The target is a ketosteroid isomerase-like protein from Actinomycetes.

Target sequence: MSGGIEAVADRFFAAVSTGDVETLEAIYRDDVAVWHNYDDVSQSKAESIRLLGWLTRKVGPLNYVEVRRLVLADGFIQQHVVEVAAAAGDPIRMPAMLRVYCDAEQVSRIEEYVDPTPINSLIPAT

Starting nanobody, numbered sequentially along the chain: EVQLVESGGGLVQPGGSLRLSCAASGRSLSFYSMAWYRQAPGKGRELVAGIGVLGDTDYADSVKGRFTISRDNAKNTLYLQMNSLRPEDTAVYYCAAMLGFTPRVFRIGSRAWKYWGQGTLVTVSS

All structures and binding outcomes here are computed, not measured.

## Variant 1

Are G26M, F31W and F101V together predicted to weaken or strengthen the binder's grip?

Result: They weaken it greatly. In the binder's CDR3, Phe101 lies against target Leu51, Trp54 and Ile119, whereas valine only grazes the target. In CDR1, Trp31 gives up target Trp54 while reaching Leu122 and Pro124, and Met26 adds a backbone hydrogen bond to target Thr126. Lost packing around Trp54 is a plausible cause, though no mutation is isolated.

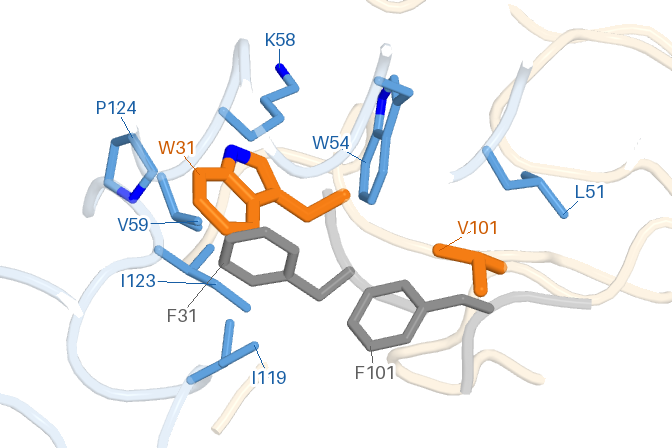
F31W and F101V, with old side chains gray, new ones orange, and target residues including Leu51, Trp54 and Ile119 blue. Throughout, dashed lines are the polar contacts of just the one model drawn; the text goes by what most predictions agree on, which may be fewer bonds.

## Variant 2

Is the F101P, R104N, R107Y variant predicted to improve on the parent sequence, the best design so far?

Result: No, it is a large step backward. Pro101 rests on target Tyr38, leaving the hydrophobic patch that phenylalanine covers. Asn104 loses arginine's salt bridge to target Glu47 and hydrogen bond to the Ser42 backbone, while Tyr107 loses contact with target Val41. Any of these losses could contribute.

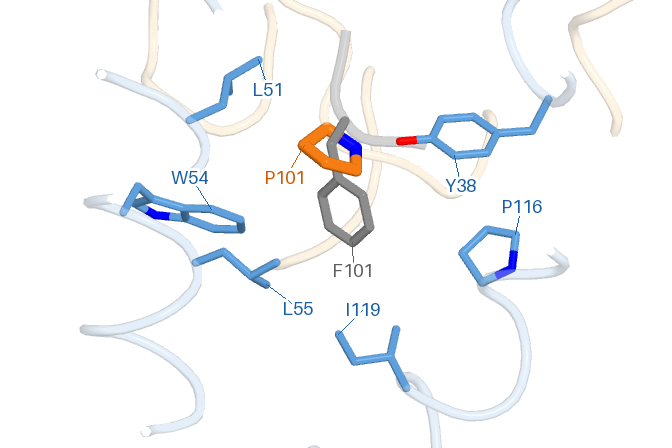
F101P among target residues including Tyr38, Leu51 and Trp54.

## Variant 3

Would T102S make the binder better?

Result: Probably, yes; predicted binding improves. Serine, like threonine, sits against target Asp39 and hydrogen-bonds to it, so the direct contacts do not explain the gain. Dropping the methyl group may let CDR3 settle differently, since binder Arg107 now reaches target Glu47 and the Ser42 backbone. T102S joins the parent sequence.

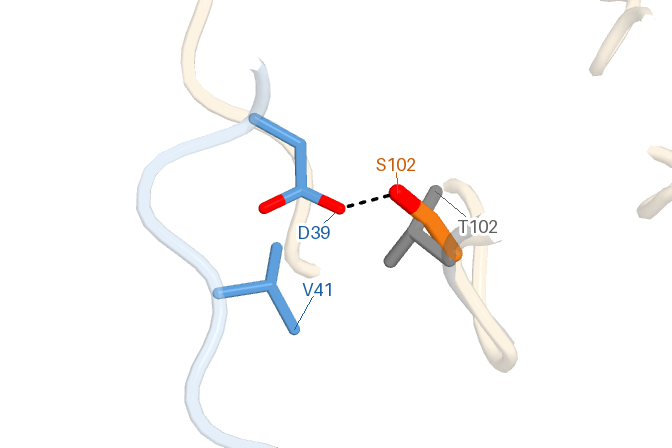
T102S beside target Asp39 and Val41.

## Variant 4

Does R107K weaken or strengthen the modelled grip?

Result: Neither; it is essentially unchanged. Lysine still touches target Val41 but gives up arginine's bonds to Ser42 and Glu47. Binder Arg104 takes over both, which probably offsets the loss. The parent sequence keeps Arg107.

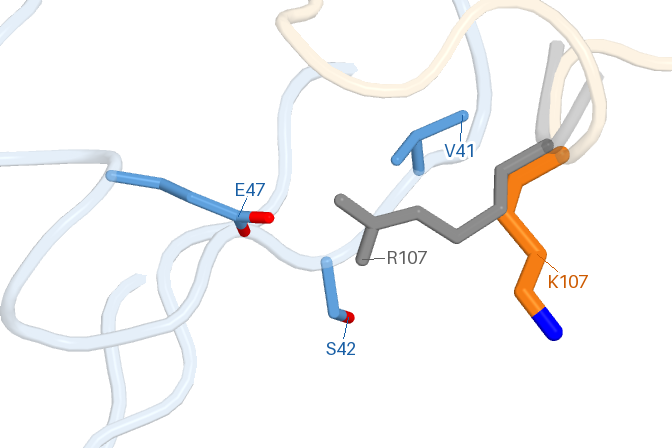
R107K with target Val41, Ser42 and Glu47.

## Variant 5

Is the L99V, A112Y variant expected to be an improvement on the parent sequence?

Result: Yes, an improvement. Binder Ala112 hardly reaches the target, whereas tyrosine lies along the target loop of Tyr38, Asp39 and Asp40. The smaller Val99 keeps target Pro116 but loses Thr117 and Asn120. The tyrosine's added surface is the likelier benefit, although neither mutation is tested alone. Both are carried forward.

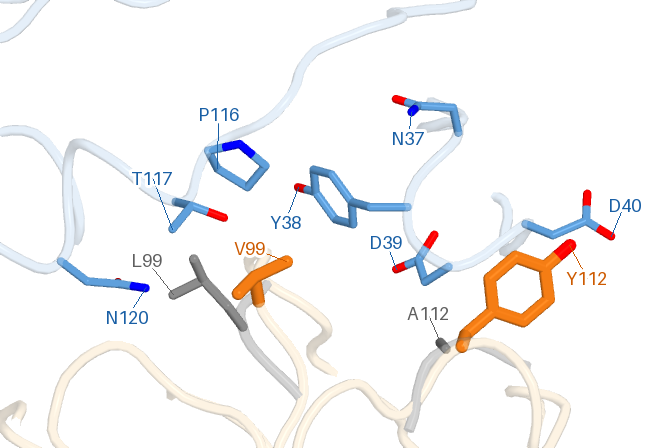
L99V and A112Y with target residues including Tyr38, Asp39, Asp40 and Pro116.

## Variant 6

Would G100V with F101L make the binder better?

Result: Probably not; it looks far worse. Leu101 retains target Leu55 and Pro116 but misses Trp54 and Ile119, which the larger ring reaches. Val100 presses on target Tyr38, which glycine only brushes, and binder Tyr112 loses contact with target Asp39. Thinner hydrophobic packing, crowding at position 100, or both may be responsible.

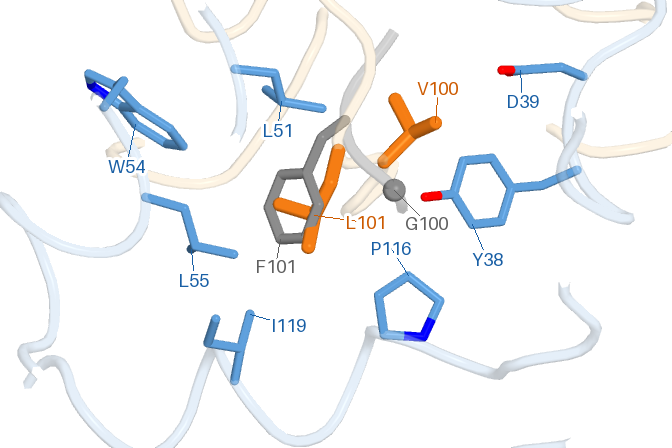
G100V and F101L with target residues including Tyr38, Trp54, Leu55 and Ile119.

## Variant 7

Is G100K predicted to loosen or tighten the binder's hold?

Result: It loosens it. Lysine gains contact with target Tyr38 and a salt bridge to Asp39. However, binder Tyr112 loses its packing against both, and binder Ile108 also leaves Asp39. A side chain here seems to displace useful neighbours, at a cost the salt bridge does not repay.

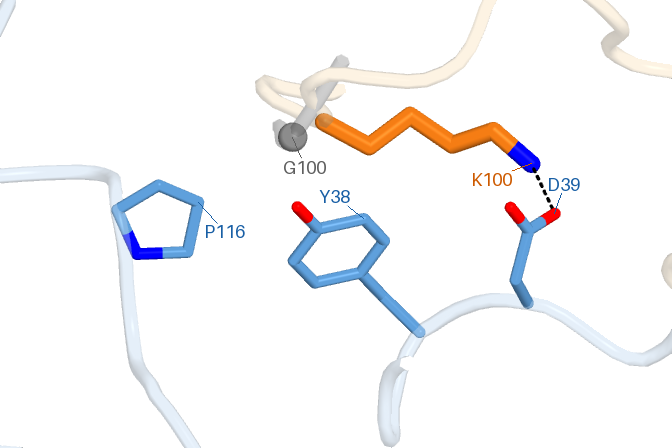
G100K near target Tyr38, Asp39 and Pro116.

## Variant 8

Is the S102L variant predicted to outdo the parent sequence?

Result: No, it is a large step backward. Leucine touches target Asp39 and Val41 but cannot replace serine's hydrogen bond to Asp39, and binder Arg104 loses its packing against target Glu47. Covering a carboxylate with a bulky nonpolar group while removing its partner is probably costly.

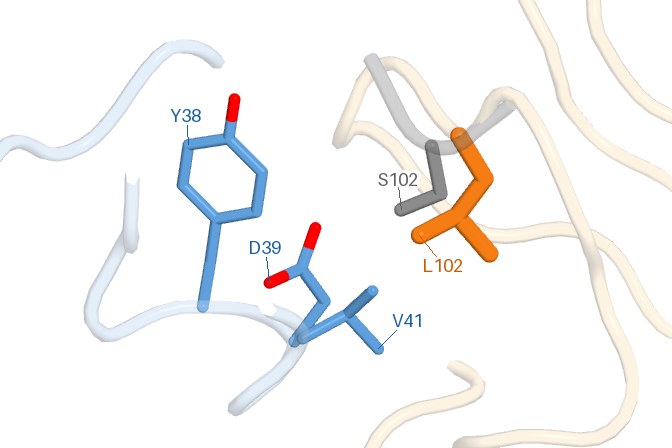
S102L beside target Tyr38, Asp39 and Val41.

## Variant 9

Would Y32N, V99I and F101K make a better binder?

Result: Probably not; it looks much worse. In the parent sequence, Tyr32 hydrogen-bonds to target Asn120, Val99 meets target Pro116, and Phe101 covers the hydrophobic patch. The variant cannot be placed reliably, so its contacts are unknown. Putting a charged lysine on that patch is a reasonable suspect.

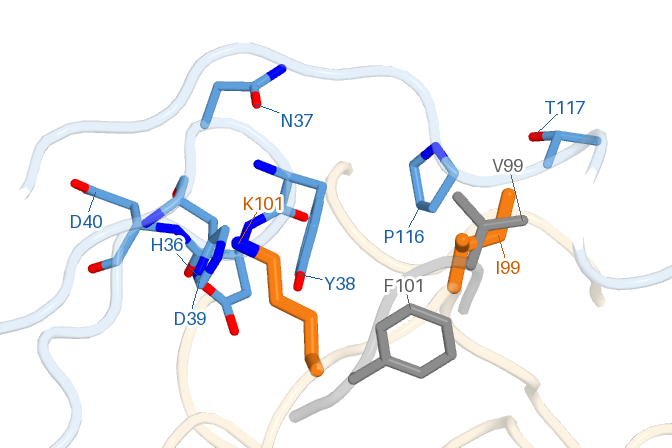
F101K and V99I overlaid on the parent's pose, with target residues including Tyr38, Asp39 and Pro116.

## Variant 10

Do Y32N and R104H weaken or strengthen the computed grip?

Result: Neither; it stays about the same. Asn32 loses tyrosine's packing against target Asn120 but still hydrogen-bonds to it. His104 loses the bond to target Ser42 and trades the Glu47 salt bridge for a hydrogen bond. Binder Arg107 picks up that bridge, apparently compensating. Neither mutation is kept.

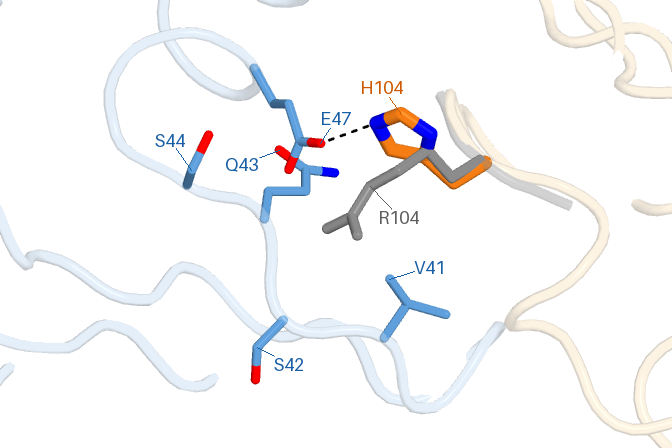
R104H with target residues including Ser42, Gln43 and Glu47.

## Variant 11

Is the F31G, M98F, R107Q variant predicted to improve on the parent sequence?

Result: Yes, it improves on it. Gly31 sheds phenylalanine's packing, including target Trp54, Val59 and Ile123, but forms a backbone hydrogen bond to Asn120. Binder Ser30 gains one to the backbone of target Pro124, suggesting that CDR1 settles differently without the ring. Phe98 keeps methionine's contacts with target Tyr38 and Asp39, and Gln107 stays on target Val41. The credit cannot be divided, and all three are carried forward.

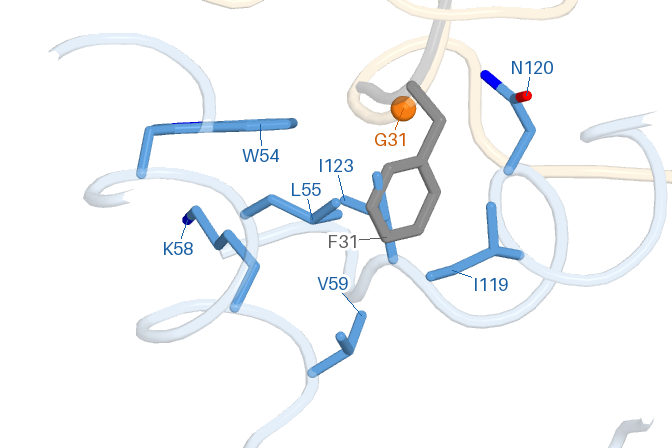
F31G with target residues including Trp54, Val59, Asn120 and Ile123.

## Variant 12

Would Y32H with F101Q make the binder better?

Result: Probably not; it looks worse. His32 touches target Asn120 as tyrosine does. Gln101 preserves the backbone hydrogen bonds to target Tyr38 and Gln43 but loses the ring's contacts with Trp54, Leu55, Ile119 and Asn120. This suggests that backbone bonds alone cannot do the work of position 101.

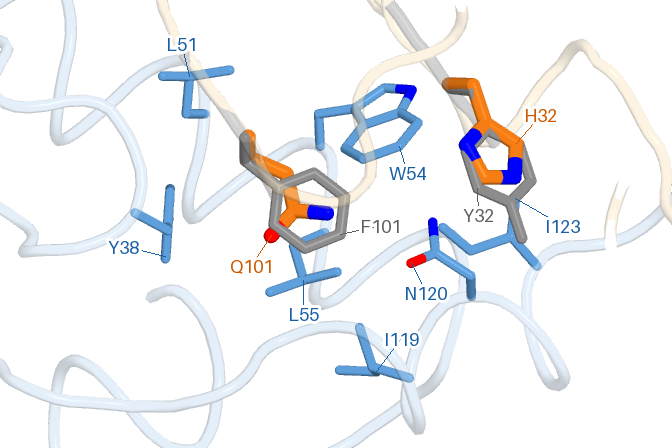
F101Q and Y32H with target residues including Trp54, Leu55, Ile119 and Asn120.

## Variant 13

Are V53P, T57P and R104K expected to weaken or strengthen the grip?

Result: They weaken it. Lys104 reproduces arginine's bonds to target Ser42 and Glu47. Pro53 still meets target Trp54, and binder position 57 makes no lasting contact either way. Binder Leu54, however, loses target Leu51, so the prolines may distort CDR2. Binder Pro103 also loses target Val41, so the lysine cannot be cleared.

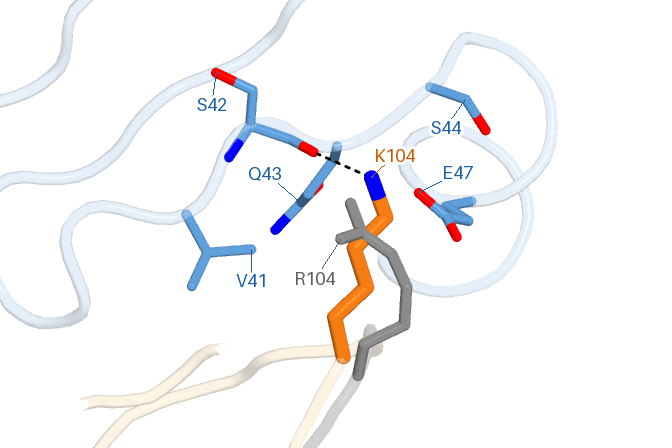
R104K with target residues including Val41, Ser42 and Glu47.

## Variant 14

Is the V53P, Y112H variant a predicted improvement on the parent sequence?

Result: No, a step backward. Pro53 again keeps target Trp54. His112 retains target Tyr38 and Asp39 and adds a hydrogen bond to the Tyr38 backbone, but no longer reaches Asp40. Binder Phe101 loses its backbone bond to target Gln43. Either the smaller ring or proline's rigidity could account for the decline.

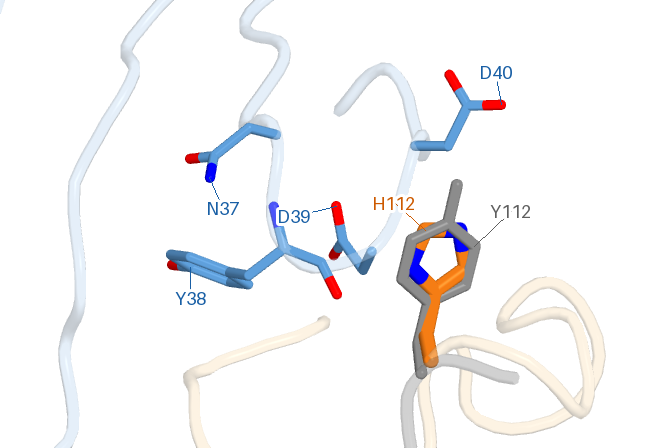
Y112H along target Asn37, Tyr38, Asp39 and Asp40.

## Variant 15

Would G31F, S102R and R104M make the binder better?

Result: Probably not; it looks far worse. No dependable binding arrangement emerges, so only the old contacts offer clues. Arginine may be too large for Ser102's place against target Asp39, despite its complementary charge. Methionine cannot form Arg104's salt bridge to target Glu47, and restoring Phe31 may disturb glycine's backbone bond to target Asn120.

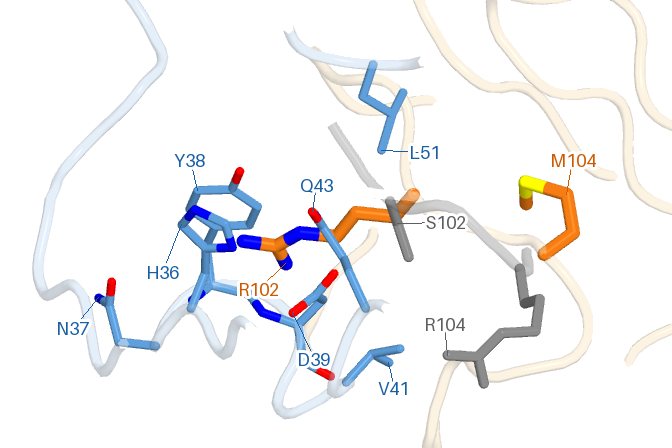
S102R and R104M overlaid on the parent's pose, with target residues including Asp39, Val41 and Gln43.

## What the target wants

The best design is variant 11, which carries F31G, M98F, L99V, T102S, R107Q and A112Y and is predicted to bind far better than the starting nanobody.

Final sequence: EVQLVESGGGLVQPGGSLRLSCAASGRSLSGYSMAWYRQAPGKGRELVAGIGVLGDTDYADSVKGRFTISRDNAKNTLYLQMNSLRPEDTAVYYCAAFVGFSPRVFQIGSRYWKYWGQGTLVTVSS

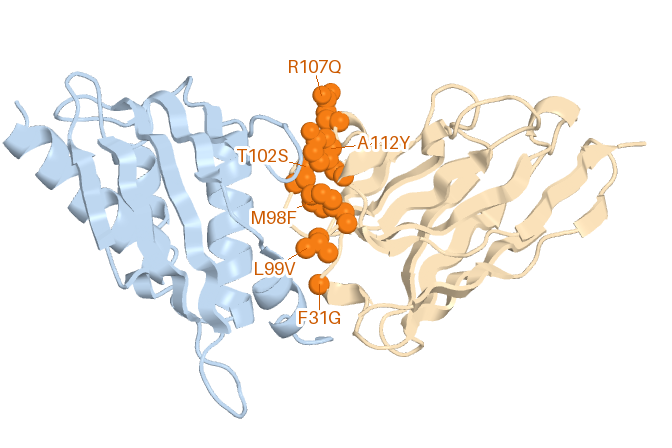
The final complex, with the target pale blue, the binder pale orange and the mutated side chains as orange spheres.

The predictions favor an interface carried mainly by CDR3, with Phe101 on the hydrophobic patch of target Trp54, Leu55 and Ile119. Every variant replacing that ring fares worse, though each also carries other mutations. Beside it, they favor glycine at 100 and a small hydrogen-bonding side chain at 102 facing target Asp39, with serine ahead of threonine. Aromatic residues at binder positions 98 and 112 appear to suit the target loop around Tyr38.

The modelled binder also keeps a positive partner for target Glu47, which arginine at 104 or 107 can supply. In CDR2, Val53 and Leu54 cover target Trp54, and Asp56 pairs with target Arg50. CDR1 appears more tolerant, accepting glycine at 31 and hydrogen-bonding to target Asn120 and Pro124.

The predictions argue against smaller or polar residues at binder position 101, bulk at 100 or 102, and, less certainly, proline in CDR2.